# Design review: a minibinder for a ubiquinol-cytochrome c chaperone domain

The target was a ubiquinol-cytochrome c chaperone domain-containing protein from Hyphomicrobiales.

Target sequence: MIFGLFGRKRARMAPVNALLERIVGASREPALYLQGGVPDNFEGRFEALTLHLFLVLRRLRELPAPAADAAQDLIDAAFAYLELGFRQGGISDVAVPKRMKKIGRSFYGRLGGYEEALAAEDGGAFAAALTRNIAPGIDAVALARHIKAAAAVLATRSLDDILAADPLFPPFADSKPT

Starting binder sequence: DDVVDDDDVDELVVVMTLNDKTVLVHVFGDTKSTKKKMTKKEAKKLVKKLKKNKKYKVVLKKSGNVLQIILTKA

Structure prediction before any mutation:
Amino acid sequence: MIFGLFGRKRARMAPVNALLERIVGASREPALYLQGGVPDNFEGRFEALTLHLFLVLRRLRELPAPAADAAQDLIDAAFAYLELGFRQGGISDVAVPKRMKKIGRSFYGRLGGYEEALAAEDGGAFAAALTRNIAPGIDAVALARHIKAAAAVLATRSLDDILAADPLFPPFADSKPT
Amino acid sequence: DDVVDDDDVDELVVVMTLNDKTVLVHVFGDTKSTKKKMTKKEAKKLVKKLKKNKKYKVVLKKSGNVLQIILTKA
């Protein structure tokens, strides 16, 4: 079946951009900051976004073709989103590439570290990784529980389900509900 | 090669993410970044080429399925 000639690239990116919007939305859930203790600044928002991207990218890696293409498109969309944020925040065109290099090192370091921590047999390894990466004052147990619950939900999703799912993640619940 | 064949940059960061049978390569240079998908075999050849580059001091950092190759001008 032949796609539309010059609309194909834009049509393929529309589901991925919508997916990124849902990931960004989930990373901004107020409970992550209010109960979870994620700092409500650029660095905290970057860490929360990276955590939710990690979950989706991890699941996409497990899925058959064309999930790897979708993962690449999602990474492209995520870095375009971050770059736009720098430019709208007043970072000059000359300075943006160095900011993107620093963010890229952090982002990919987090992906590797979180994957390693989830694979560890020590059940506390992921909470420890969150504390190192985000801040010492977070509720790392509750955040780790949330991320592991989200991973379990994603483990049942096909590529099409991920691209269409709303909500994509369960809501955050802290470790000591009152 | 064409993935890392850039002008004389001060620091090049090459990130390789293993995804089942393929490797996503994300290259951060001084003025731009590029992405390319390749096979495991192609990625191994690239790692060897980068490690032999006398123009740069090479540091590797591996964690999980991610390899960062940091090339700093010697």

Nothing was measured in a laboratory: every structure and every outcome below was a computed prediction.

## Step 1: F28->Q

Next to the starting binder, the F28->Q variant was predicted to bind far worse. On the binder's second strand, F28 had nestled among target F79, M100, K101, G104 and Y108, whereas glutamine reached only K101. A polar amide was probably a poor substitute for a ring in this largely nonpolar patch. The starting binder remained the parent sequence.

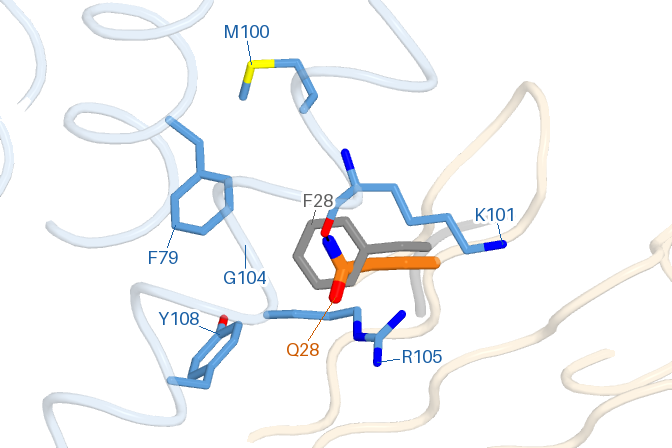
F28->Q beside target F79, M100, K101, G104 and Y108, with the old side chain gray, the new one orange and target residues blue. Only one of the repeated predictions is pictured each time, with dashes for its possible hydrogen bonds; a bond that most other predictions lack is treated as absent in the text.

## Step 2: T22->D and K37->R

The binder bearing T22->D and K37->R was expected to hold the target better than the parent sequence. Position 22, on strand 2, made no lasting contact in either form. On strand 3, R37 kept the lysine's salt bridge to target D69, while also touching target A68 and hydrogen bonding to its backbone. Arginine's broader array of donors plausibly explained the gain, though neither edit was tested alone. Both were carried forward.

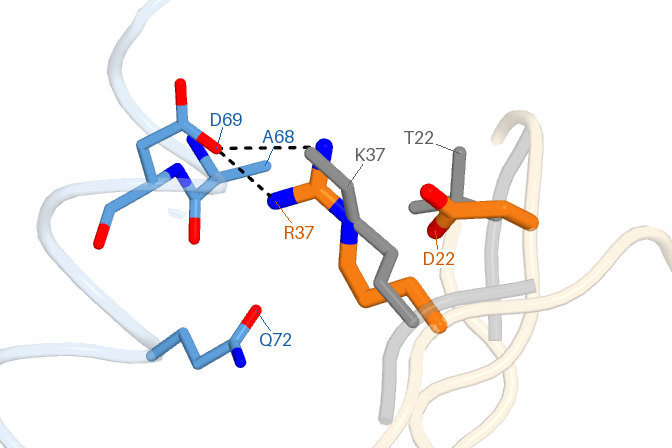
K37->R and T22->D, shown with target A68, D69 and Q72.

## Step 3: D30->E

The predicted effect of D30->E was weaker target engagement. In a binder loop, D30 had formed a salt bridge with target K101; glutamate lost it and only grazed target P97. Since the charge was unchanged, the pairing seemed to depend on side-chain length. The edit was dropped.

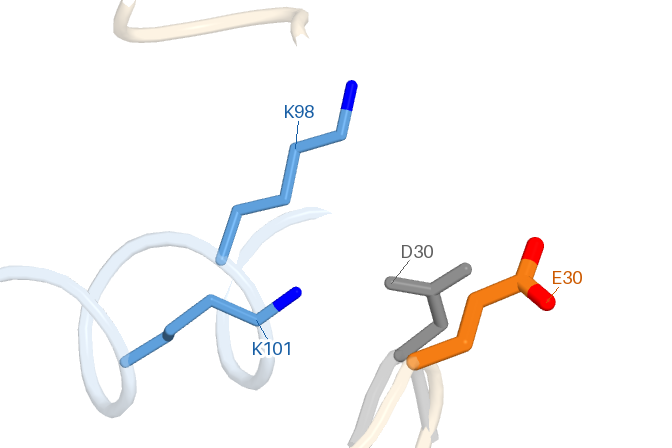
D30->E, shown with target K98 and K101.

## Step 4: K61->W

K61->W was likely a setback, and was not kept. On binder strand 4, K61 had sat near the similarly positive target R105. Tryptophan removed that apparent repulsion and rested against target G109. Both changes looked helpful, so the contacts did not explain the decline.

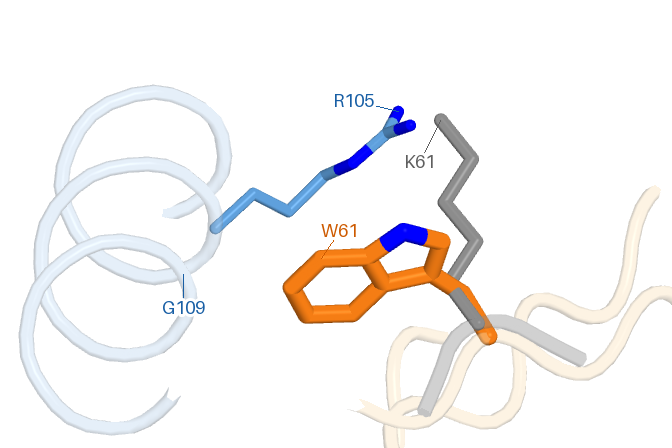
K61->W, shown with target R105 and G109.

## Step 5: V13->Q, H26->W and F28->Y

Next to the parent sequence, the variant with V13->Q, H26->W and F28->Y was predicted to bind far worse. Binder V13, on strand 1, had lain against target K101 and R105. On strand 2, H26 had shared target F79 and Y108 with F28, and hydrogen bonded to Y108. The variant could not be placed reliably and was discarded. Larger rings may have crowded the patch, but no single edit could be blamed.

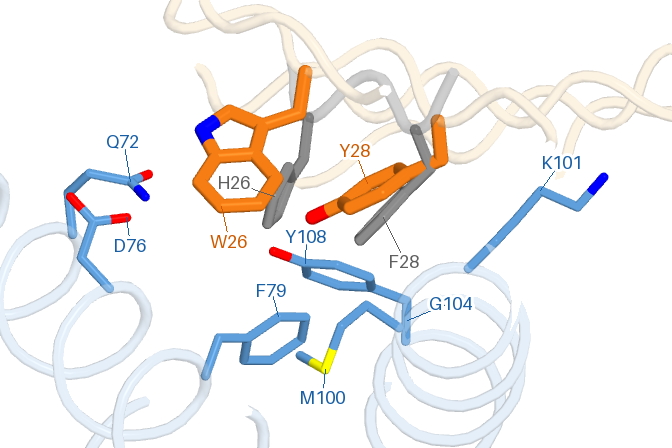
F28->Y and H26->W, shown with target residues including F79, M100, G104 and Y108.

## Step 6: L24->P and I70->R

The binder bearing L24->P and I70->R was expected to hold far less well than the parent sequence. L24 on strand 2 had contacted target Q72, and I70 on strand 5 had contacted target R105. No dependable binding arrangement emerged. Proline could have broken the sheet's hydrogen bonding, and arginine could have repelled R105. Neither edit was retained.

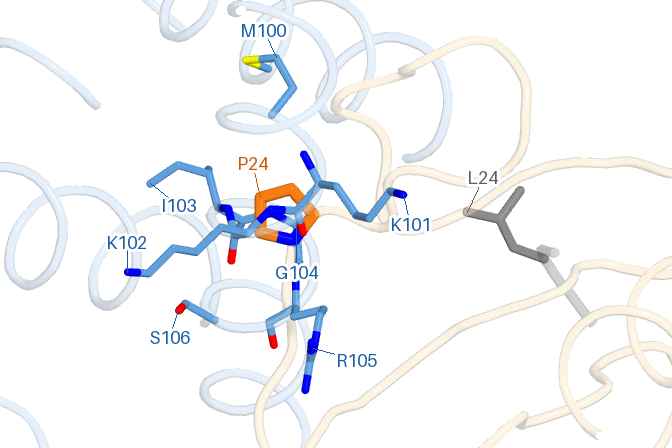
L24->P laid onto the earlier design's pose, with target residues M100 through S106.

## Step 7: E11->K, F28->M and G64->I

Together, E11->K, F28->M and G64->I sharply reduced predicted engagement and were dropped. On binder strand 1, E11 had made a backbone hydrogen bond to target K101 and a salt bridge to target R105; loop residue G64 had only brushed target G112 and E116. The variant's position on the target was uncertain. Reversing a charge beside R105 and losing the F28 ring were both plausible causes.

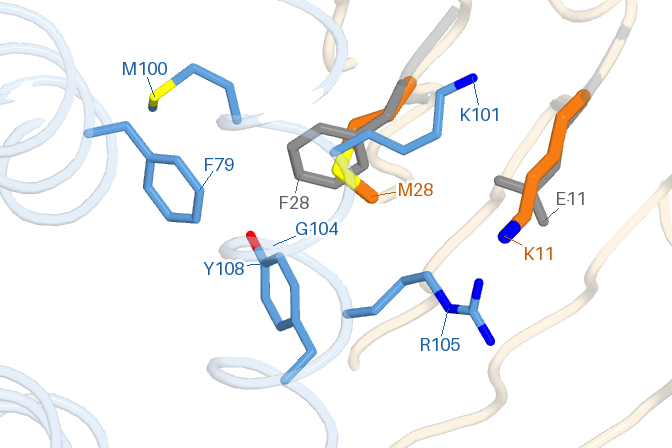
F28->M and E11->K laid onto the earlier design's pose, with target residues including F79, K101, R105 and Y108.

## Step 8: G29->I

G29->I was likely a major setback, and the parent sequence stood. Glycine and isoleucine alike only skimmed target K101, so the contacts offered no explanation. The loop between binder F28 and D30 may have needed a backbone shape that glycine adopts easily and a branched residue does not.

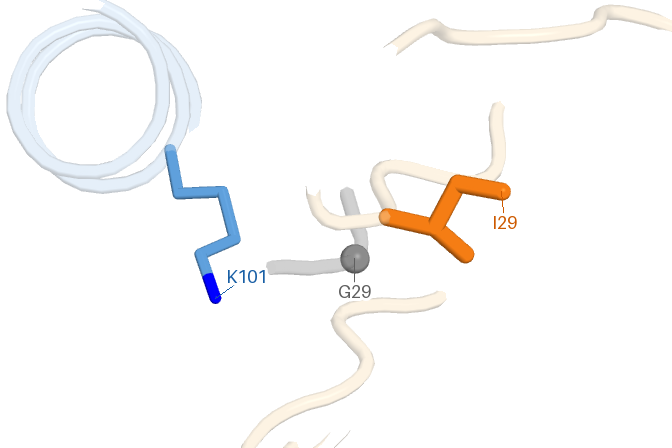
G29->I, shown with target K101.

## Step 9: V15->I, K21->D and E42->A

Compared with the parent sequence, the variant with V15->I, K21->D and E42->A was predicted to bind about equally well. On strand 1, isoleucine met target Y108 as valine had. Binder positions 21, in a loop, and 42, in the helix, had no consistent target partner before or after. A conservative swap and two changes outside the interface apparently mattered little. None was carried forward.

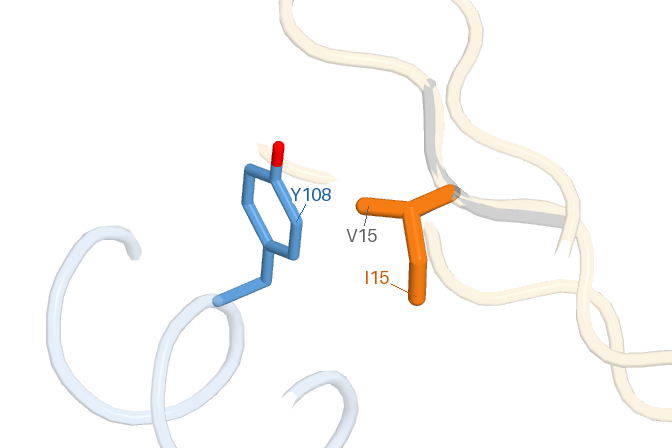
V15->I, shown with target Y108.

## Step 10: G29->D, G64->Y and N65->E

The binder bearing the loop edits G29->D, G64->Y and N65->E was expected to hold less well than the parent sequence. Y64 leaned on target E115, E116 and A119, where glycine had made only glancing contact, while positions 29 and 65 stayed marginal. Binder R37 gained contact with target Q72, but binder N19 lost target R61. Replacing two loop glycines may have cost more than the added contacts returned. The set was dropped.

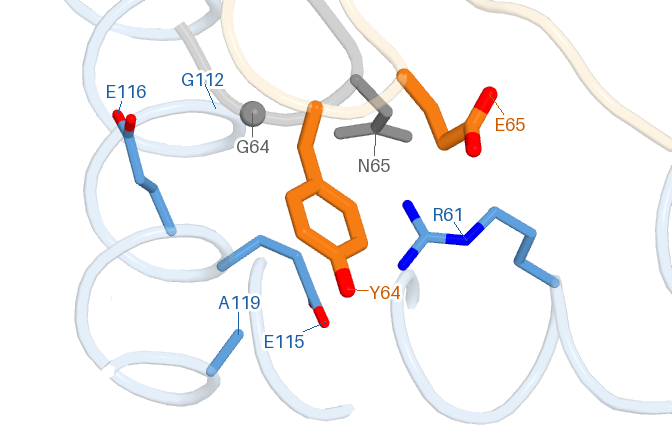
G64->Y and N65->E, shown with target R61, G112, E115, E116 and A119.

## Step 11: L24->N, G29->Q and R37->I

Modelled engagement fell steeply with L24->N, G29->Q and R37->I, so none was kept. Binder N24 only grazed target A68 and Q72, where leucine had sat against Q72. I37 touched target A68, D69 and Q72 but gave up arginine's salt bridge and hydrogen bond. Q29 remained at the fringe of target K101. Either set of lost contacts, or the missing glycine, could have contributed.

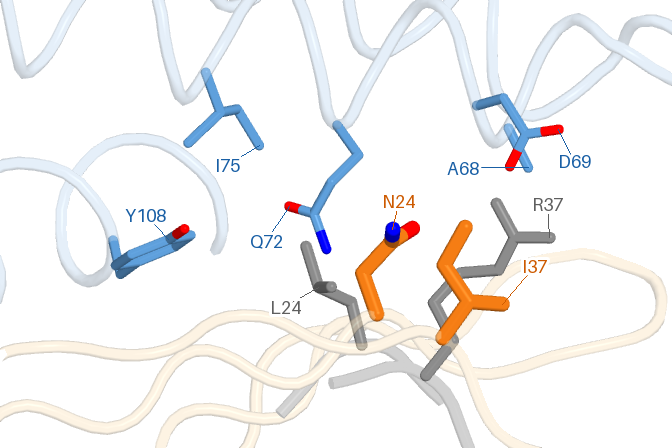
R37->I and L24->N, shown with target A68, D69, Q72, I75 and Y108.

## Step 12: N65->Q and Q68->H

The pair N65->Q and Q68->H was likely a large setback, and was discarded. Loop residue Q65 made fuller contact with target R61, while binder N19 lost its own contact there. On strand 5, H68 met target Y108 but gave up the glutamine's hydrogen bond to the backbone of target R105. That bond may have helped position the sheet, although the edits were not separated.

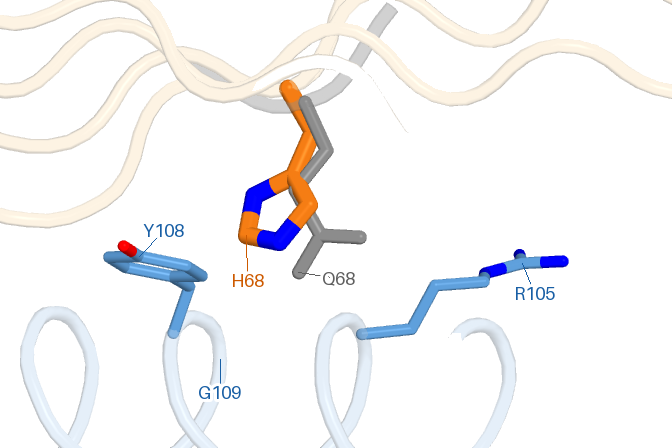
Q68->H, shown with target R105, Y108 and G109.

## Step 13: K35->S

Next to the parent sequence, the K35->S variant was predicted to bind better. On binder strand 3, lysine had touched target I75 and formed a salt bridge with target D76. Serine instead hydrogen bonded to target Q72 and D76, with a further backbone hydrogen bond to Q72. A short polar side chain seemed to fit against this helix better than a long charged one. The edit joined the parent sequence.

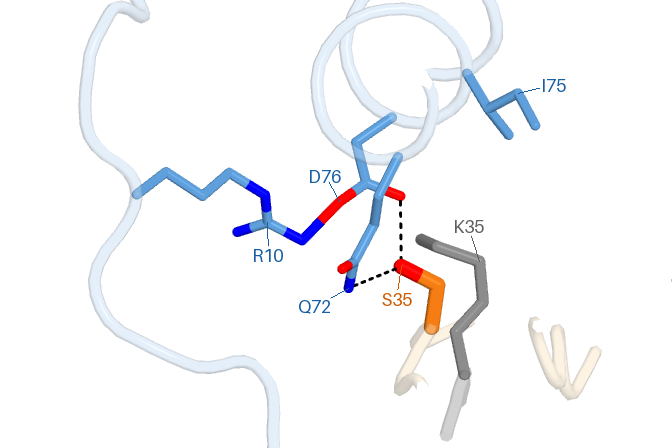
K35->S, shown with target R10, Q72, I75 and D76.

## Step 14: D5->H, G29->Q and D30->H

The binder bearing D5->H, G29->Q and D30->H was expected to hold less well than the parent sequence. Among these loop positions, 5 had no stable partner and 29 remained peripheral. H30 lost the salt bridge to target K101 and merely brushed target P97. This echoed step 3, though removing G29 may also have hurt. The edits were set aside.

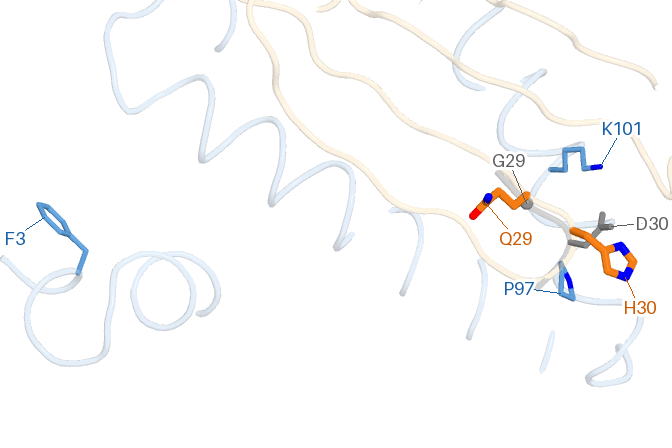
G29->Q and D30->H, shown with target F3, P97 and K101.

## Step 15: V13->E, T17->V and D30->G

The computed effect of V13->E, T17->V and D30->G was reduced engagement, and they were dropped. On strand 1, E13 gained a salt bridge to target R105 but lost valine's contact with target K101, while V17 met target Y108 more fully. G30 gave up the salt bridge to K101, which now paired with binder E11. The new pairings may not have replaced the anchoring that D30 gave its loop.

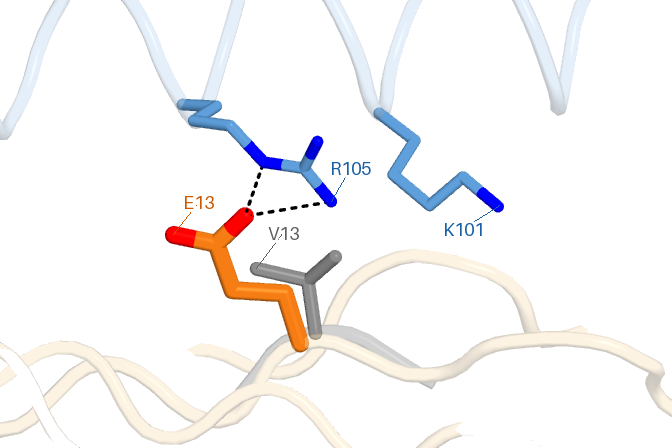
V13->E, shown with target K101 and R105.

## Step 16: D10->L, V14->D and V66->I

The combination of D10->L, V14->D and V66->I was likely an improvement, and all three were carried forward. The pose shifted, bringing in two previously unengaged positions on strand 1: L10 made a backbone hydrogen bond to target K101, and D14 lay against target Y108. On strand 5, I66 kept valine's contacts with target Y108 and G112 and also reached L111.

Elsewhere, binder V4 gained a backbone hydrogen bond to target R105, and binder D6 met target K102 and formed a salt bridge with R105. In exchange, binder E11 lost its backbone bond to K101, V13 left R105 and V15 left Y108. The gain could have come from this rearrangement, the larger nonpolar side chain at 66, or both.

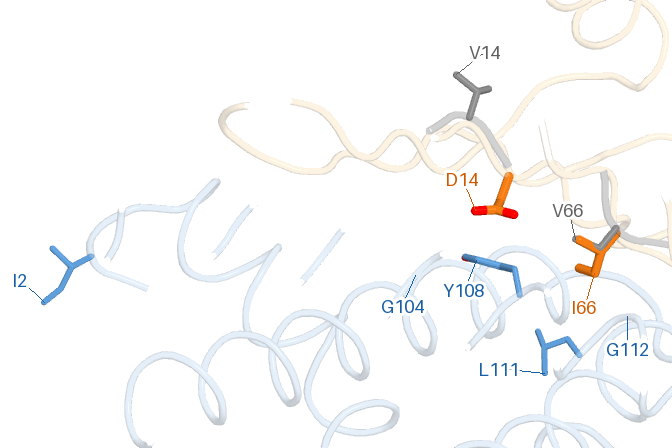
V66->I and V14->D, shown with target I2, G104, Y108, L111 and G112.

## Step 17: L18->E, N19->Y and D30->L

Compared with the parent sequence, the variant with L18->E, N19->Y and D30->L was predicted to bind far worse. In the binder's loops, L18 had rested on target A68, N19 had skimmed target R61 and A68, and D30 had paired with target K101. The variant yielded no trustworthy complex and was discarded. Charging a nonpolar contact while removing a salt bridge may have loosened two sites at once.

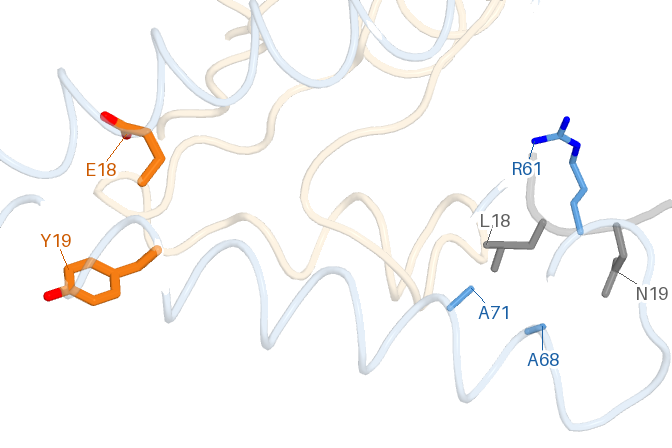
N19->Y and L18->E laid onto the earlier design's pose, with target R61, A68 and A71.

## Step 18: L10->E

L10->E was likely a severe setback, and was not kept. Binder L10 had hydrogen bonded to target K101 through its backbone, and the variant could not be positioned with confidence. Glutamate could make the same bond, so that contact did not explain the loss. Aspartate had occupied this position before step 16, suggesting that any intolerance of an acid belonged to the rearranged first strand.

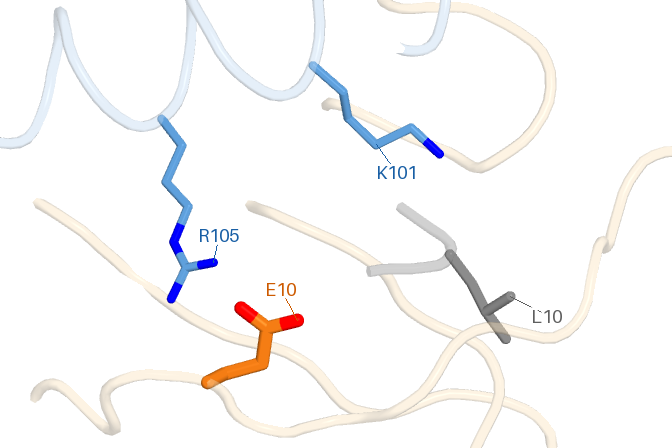
L10->E laid onto the earlier design's pose, with target K101 and R105.

## The resulting design

The best design came from step 16 and carried D10->L, V14->D, T22->D, K35->S, K37->R and V66->I. It was predicted to bind far better than the starting binder, with a confidently modelled interface.

Final binder sequence: DDVVDDDDVLELVDVMTLNDKDVLVHVFGDTKSTSKRMTKKEAKKLVKKLKKNKKYKVVLKKSGNILQIILTKA

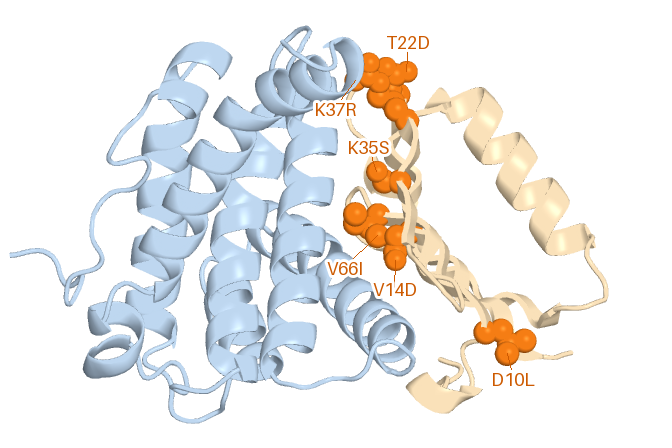
The whole final complex, with the target pale blue, the binder pale orange and side chains that differ from the start as orange spheres.

## What the predictions favored

The predictions favored a sheet covering the target's nonpolar patch around F79 and Y108. Binder F28 and H26 supplied the rings, supported by nonpolar L12, M16, L24 and I66. Every variant that replaced F28 fared far worse, though only glutamine was tried alone.

Around that patch, they favored polar groups of the appropriate reach: aspartate at binder position 30 for target K101, serine at 35 for target D76, and probably arginine at 37 for target A68 and D69. Binder Q68 bonded to the backbone of target R105, and binder S63 to target G112, G113 and E116. In the final pose, binder D6 and D7 paired with target R105 and K98, respectively, and leucine was strongly preferred to glutamate at binder position 10.

The predictions argued against replacing binder G29, lengthening D30 or putting tryptophan at 61. Less directly, combined edits argued against larger rings at 26 and 28, proline or asparagine at 24, and histidine at 68. Extra contacts and tidier charge pairing were unreliable guides by themselves; side-chain length and backbone shape appeared to matter at least as much.